User: The target is a UspA domain protein from Nitrosotalea: MFKHIFVPYDGSNYSKHAFQVALEIATKFGSKITLVTCLFRPPEDESFYISEHIKNMDSLKNNAIIDLARLQEIAKVNKISADVHVMSCNSAVEALTTFANSNKVDLIVMGTRGNTGFKPLLLGSVSIGVSQHATCPILLVK
The starting binder is an antibody Fv: VH: EVKLEESGGGLVQPGGSMKLSCAASGFVFSNQYMDWVRQSPEKGLEWVAEIRTETDNYATNYAESVKGRFTISRDDSRSVVYLQMNNLKPEDTGIYYCTGQSYNYWGQGTTLTVSS VL: DIVLTQSPASLAVSLGQRATISCRASESLNSYGLYGFNWFQQKAGQPPKFLIYAVSKLASGVPARFSGSGSGTDFSLIIHPVEEDDTAVYFCQQSEEDTWTFGGGTKLEIK

Predicted complex (target, then binder):
Amino acid sequence: MFKHIFVPYDGSNYSKHAFQVALEIATKFGSKITLVTCLFRPPEDESFYISEHIKNMDSLKNNAIIDLARLQEIAKVNKISADVHVMSCNSAVEALTTFANSNKVDLIVMGTRGNTGFKPLLLGSVSIGVSQHATCPILLVK
Amino acid sequence: EVKLEESGGGLVQPGGSMKLSCAASGFVFSNQYMDWVRQSPEKGLEWVAEIRTETDNYATNYAESVKGRFTISRDDSRSVVYLQMNNLKPEDTGIYYCTGQSYNYWGQGTTLTVSS
Amino acid sequence: DIVLTQSPASLAVSLGQRATISCRASESLNSYGLYGFNWFQQKAGQPPKFLIYAVSKLASGVPARFSGSGSGTDFSLIIHPVEEDDTAVYFCQQSEEDTWTFGGGTKLEIK
């Protein structure tokens, strides 16, 4: 039961809280954790913006790696094995659900909203989509 | 039910060697960091060594007092963690506990006595 | 290595009263170290038992009369109300930068 927990992470307070909840579950069930950040691929552009997009993507990737490494250290001090991935994504819902299915994830723990969610919404579009398409239990964290 | 059972302790002379084993069951052993912690009246609880998982390339960490003398290893197919102890000193005397699943589970310990 | 100093070394408390055990770190714990700051209980003849993790979070099956707090260099374990079953030695422990250290222990006795 809950041997492999998957935590989508986007740096929001919602995803940070989801990670903390996943740690508590992993401590009790002896789970390993996989943290994933999706970076959206910019549209292809043959103009001046190509060099700016490449530079921006490298910066975003480096920041994501640093953030995930910090979370990985928190897991390590709790004696929890944590694997981290940064993915280029066209669709967060498709990428996250495909990754979870391919890696035999048996629990998804994610925030109800992300960085781009509107304040009055209860659920963001990614959390709704993942909950509709995931084949394993999902825990939404406020 | 989770079970950790240490074995291999005993009496050994200074400079000698000993290998401890800890058999684990009731949890996904390959997911878990495993540790050895020892206890003596003089020093209390003292962390000895840690071995991580395949995800962490089986990284190991040691207390400074045992570096170069002790080696932690694991066999995931058998769910066993080992502690190879060389060049033993009287100050290594104590009860050696195996612990796992984020310190939630501890064995009953096996006693090592290093004395002439 | 970070040295953890517990006080008092022993403590005698009447049933129903409050026991306070302090743990001082030789240097301030960073944000990762707070997640790895723990308390253990050890009754005579038994291995240590995980009591509190991440400074203040109760381990599974630990009653609410146990609580933990602290930051920086100063951490506390509070037991209120104290019950007969609480006779034990209590250890603080920290994890930072791949090293793990324990406090020297505090023996709690019921008067």
Where do they meet?

Model: The site spans the target's helical stretches Q20–F29 and R70–N78, the loops holding K3, G30 and K79–S81, and strand residues such as K32 and D83. H: and L: mark the binder's heavy and light chains, each numbered sequentially; target residues have no prefix. Every structure and outcome here is a computed estimate, not a measurement.

User: Classify the predicted effect of H:Y103→A on binding as increased, decreased or unchanged.

Model: Decreased. In CDR-H3, the tyrosine lies against K79, whereas alanine makes no lasting contact. The ring probably shelters the lysine's hydrocarbon stem. The starting design remains the baseline.

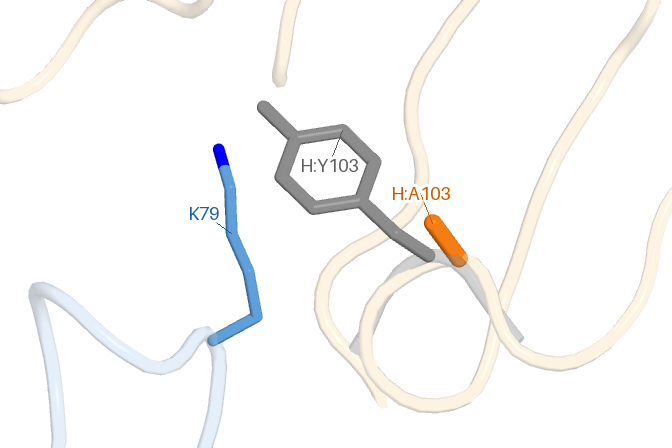
H:Y103→A beside K79, with the old side chain gray, the new one orange and target residues blue. The close-ups each come from a single predicted structure, whose polar contacts are dashed; the text follows the consensus of the predictions, so the two can differ.

User: Does H:T55→M leave the predicted affinity intact?

Model: It actually increases, making this the baseline. Threonine in CDR-H2 meets only D83, while methionine also reaches K32, S81 and A82, and H:R52 settles against K76. A long, flexible side chain seems to suit this strand surface.

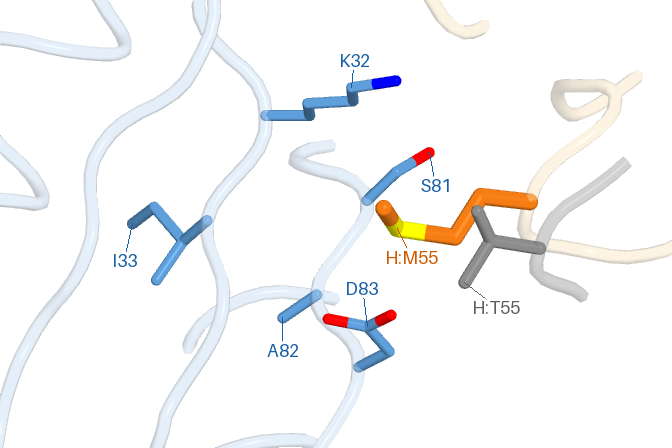
H:T55→M with K32, I33 and S81–D83.

User: Do H:M55→Y and L:Y35→N leave modelled binding intact?

Model: No, they impair it severely, so the baseline stays. H:Y55 hydrogen-bonds to K32 but loses A82. In CDR-L1, L:N35 trades packing on I74 for a backbone hydrogen bond to N78, and L:Y32 leaves R70 and E73. The new bonds apparently cannot offset the lost packing, though either replacement could be responsible.

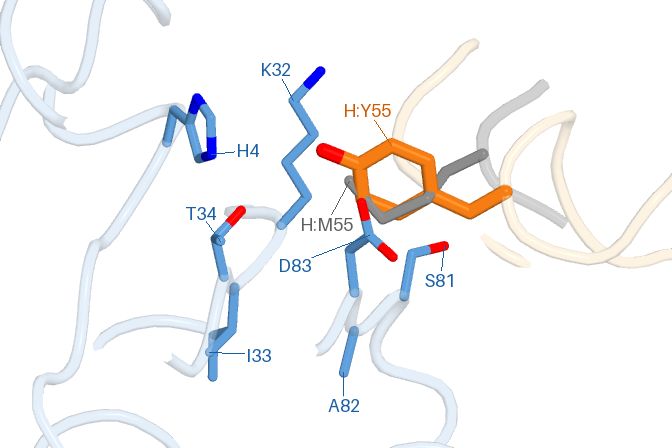
H:M55→Y with K32–T34 and S81–D83.

User: How would you classify the predicted effect of L:G36→R?

Model: Binding is sharply decreased, and the replacement is dropped. This CDR-L1 glycine only grazes V77, and with arginine no reliable bound arrangement emerges. There may be too little room for a long, charged side chain.

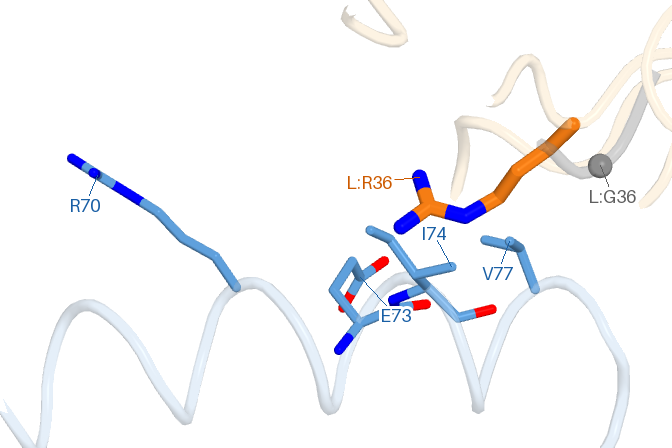
L:G36→R laid onto the earlier design's pose, near R70, E73, I74 and V77.

User: Is the expected affinity intact after H:T53→Y?

Model: No, it drops steeply, and the baseline holds. The CDR-H2 threonine hydrogen-bonds to S81, while the tyrosine variant cannot be placed with confidence. Plausibly, the ring is too bulky and puts its hydroxyl too far out.

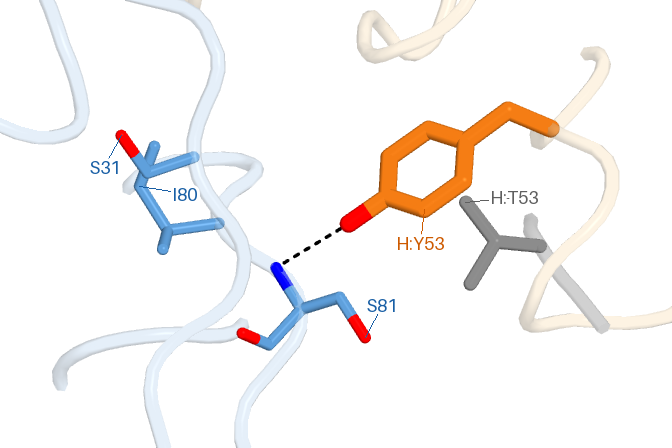
H:T53→Y near S31, I80 and S81.

User: Does H:R52→D leave predicted binding intact?

Model: No, it is badly impaired, so arginine stays. This CDR-H2 residue rests against K76 despite their like charges, yet aspartate yields no dependable complex. The contacts don't settle why; arginine's reach, or its place among the binder's nearby acids, may matter more than the repulsion.

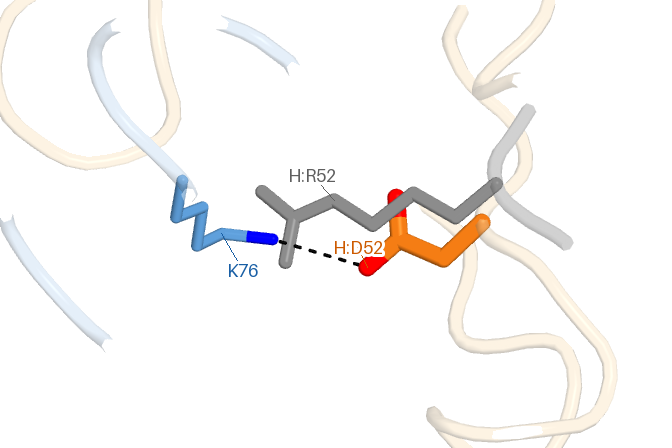
H:R52→D beside K76.

User: Classify the modelled effect of H:Q101→L with L:S95→M.

Model: Essentially unchanged, and neither is kept. Glutamine in CDR-H3 hydrogen-bonds to the backbone of T27 and K28 and lies against G30; leucine merely brushes T27, F29 and G30. In CDR-L3, serine and methionine both contact V77. Either those bonds contribute little or methionine compensates.

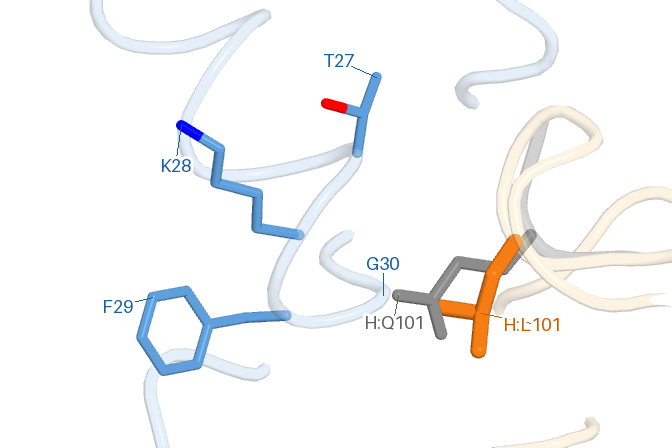
H:Q101→L with T27–G30.

User: Do L:Y32→F and L:Y53→R leave the computed affinity intact?

Model: It rises, and both enter the baseline. In CDR-L1, phenylalanine keeps tyrosine's contacts with R70, E73 and I74. At framework position L:53, a faint touch on E24 gives way to faint ones on T27 and N78, and H:D56 gains packing on S81. These small shifts don't reveal which replacement helps.

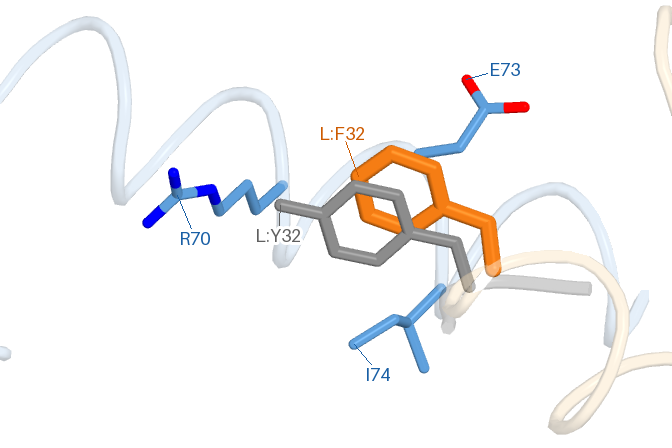
L:Y32→F with R70, E73 and I74.

User: Does modelled binding survive L:Y35→V intact?

Model: No, it weakens, so tyrosine stays. The ring rests on I74, whereas valine has no stable contact. L:L34 moves onto I74, but L:F32 loses E73. Hydrophobicity without reach seems insufficient here.

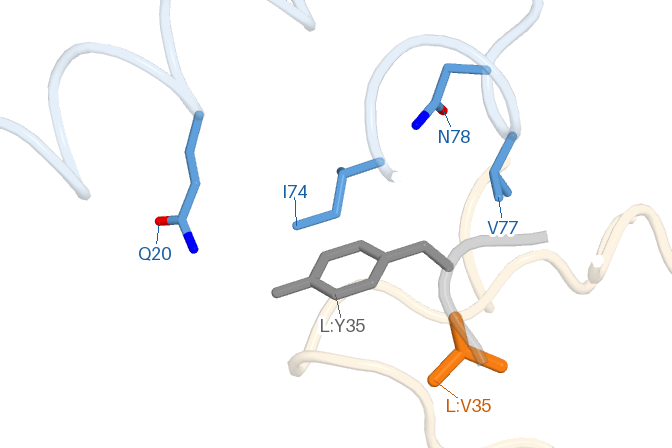
L:Y35→V near Q20, I74, V77 and N78.

User: Is predicted binding increased, decreased or unchanged with L:F32→R?

Model: About unchanged, and the baseline stands. Arginine keeps E73 but gives up R70 and I74, while L:Y35 gains a hydrogen bond to Q20. That bond, or charge attraction to E73, may balance the loss.

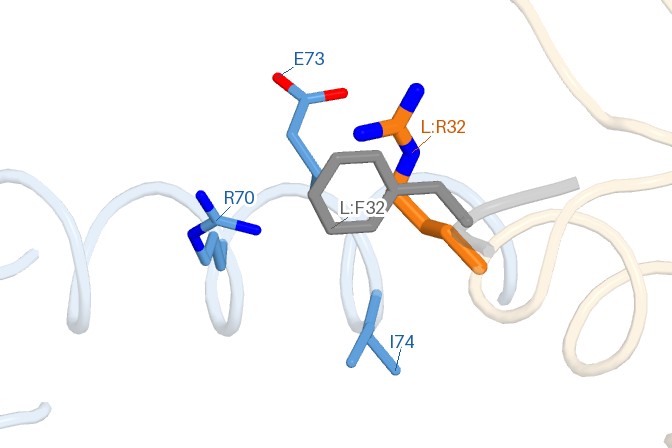
L:F32→R with R70, E73 and I74.

User: Do H:M55→F and H:Y103→G leave the expected affinity intact?

Model: No, it falls a long way, and both are discarded. Phenylalanine meets the same residues as methionine, but glycine abandons K79, and H:R52 and H:D56 lose their packing on K76 and S81. Losing the H:103 ring probably hurts, as with alanine; phenylalanine's share is unclear.

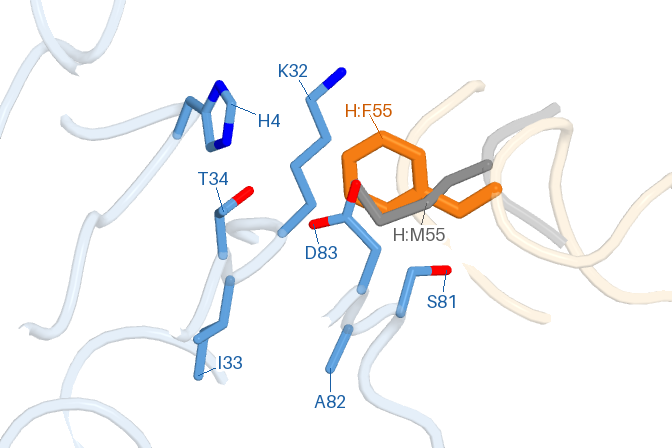
H:M55→F with K32–T34 and S81–D83.

User: Do H:Q32→S and L:F32→Y leave predicted binding intact?

Model: Yes, and they improve it, becoming the baseline. In CDR-H1, serine gives up glutamine's packing and backbone hydrogen bond at G30. The restored tyrosine touches R70 and I74 but not E73, and L:Y35 gains a hydrogen bond to Q20. The contacts don't readily explain the gain, and neither replacement can be singled out.

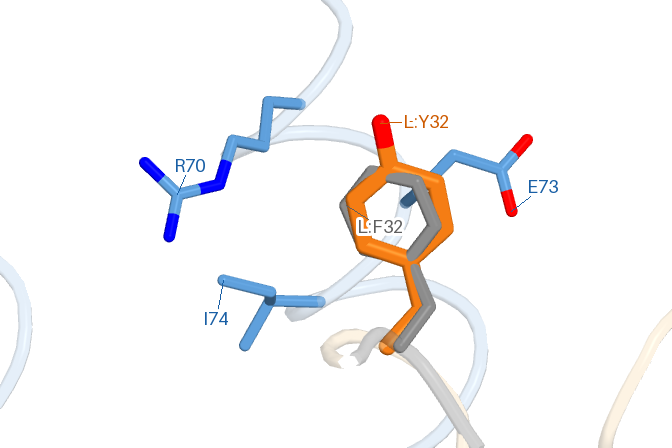
L:F32→Y with R70, E73 and I74.

User: Classify the computed effect of H:V28→T with L:E96→D.

Model: Binding is roughly unchanged, so neither carries forward. Valine in CDR-H1 sits against K3, while threonine only skims K3 and G30. In CDR-L3, aspartate grazes V77 where glutamate had no lasting contact. L:D98 loses a salt bridge with K76 and L:E97 nears the like-charged E73, at no evident net cost.

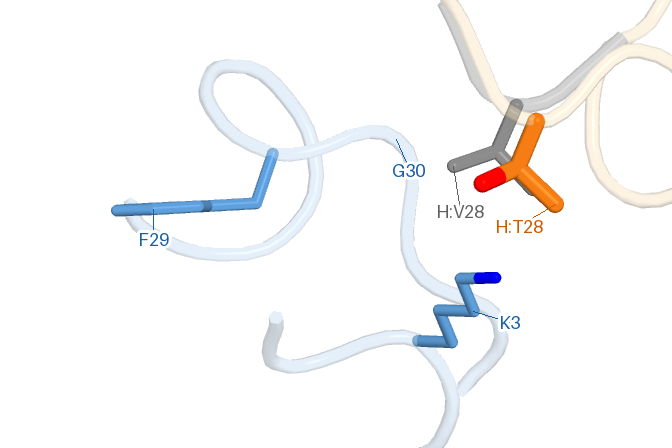
H:V28→T near K3, F29 and G30.

User: Does H:V28→T alone leave the predicted affinity intact?

Model: Yes, it is about the same, and the baseline keeps valine. The K3 contact loosens again, and L:Y35 loses its bond to Q20, suggesting that neither is crucial.

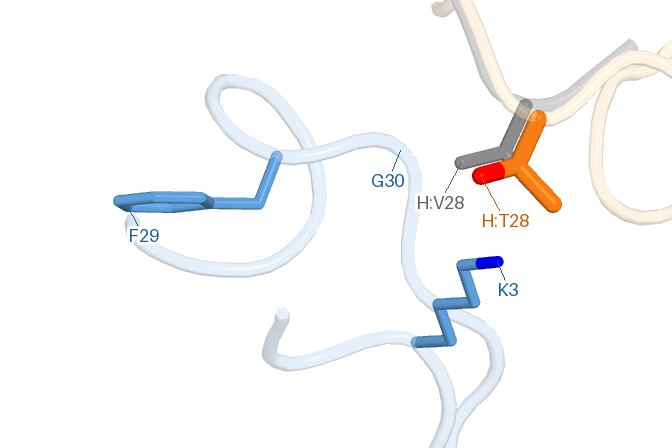
H:V28→T alone, near K3, F29 and G30.

User: Do H:D56→S and L:G36→T leave modelled binding intact?

Model: No, they impair it, and the baseline stays. The CDR-H2 aspartate hydrogen-bonds to S81 and rests against it, while the shorter serine loses touch. Threonine presses on V77 more than glycine does, and L:Y32 shifts from R70 toward E73 and V77. Either the lost bond or crowding could be the cause.

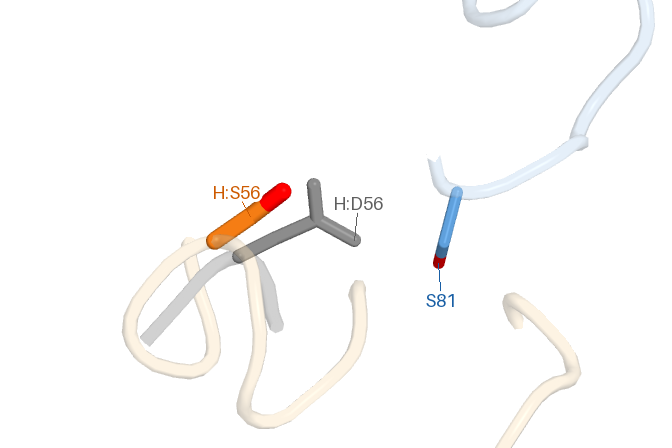
H:D56→S beside S81.

User: Which design comes out best overall?

Model: The one with H:Q32→S, H:T55→M and L:Y53→R, predicted to bind far better than the start, with a confidently modelled interface: VH: EVKLEESGGGLVQPGGSMKLSCAASGFVFSNSYMDWVRQSPEKGLEWVAEIRTEMDNYATNYAESVKGRFTISRDDSRSVVYLQMNNLKPEDTGIYYCTGQSYNYWGQGTTLTVSS VL: DIVLTQSPASLAVSLGQRATISCRASESLNSYGLYGFNWFQQKAGQPPKFLIRAVSKLASGVPARFSGSGSGTDFSLIIHPVEEDDTAVYFCQQSEEDTWTFGGGTKLEIK

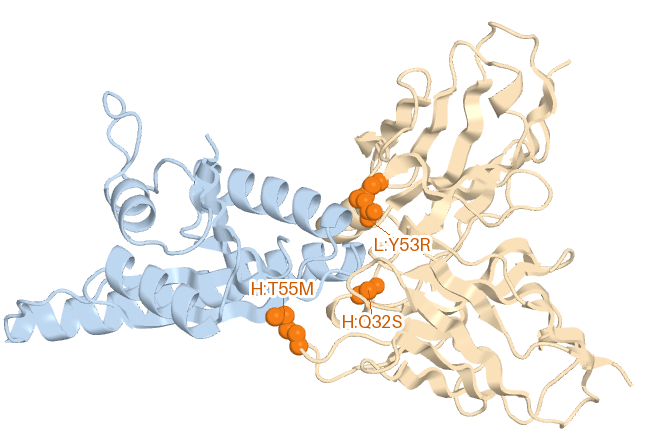
The final complex, with the target pale blue, the binder pale orange and side chains that differ from the start as orange spheres.

User: What does this target want from a binder?

Model: The predictions favor surrounding K79 with acids, H:D35 and H:E50, and aromatic rings, H:Y33, H:Y103 and L:W100, though only H:103 is varied here. At S81 they favor compact hydrogen-bonding partners, H:T53 and H:D56, with flexible H:M55 across the adjoining strands. Long H:R52 lies against K76, L:Y35 covers I74, and L:R53 ends up resting on T27 and hydrogen-bonding to N78. H:V28 and L:Y32 appear more tolerant.

They disfavor shrinking H:Y103 or L:Y35, putting a bulky residue at H:53 or L:36, and replacing H:R52 with aspartate merely to complement K76. Aromatics at H:55 remain doubtful, since they fare poorly but appear only alongside other replacements.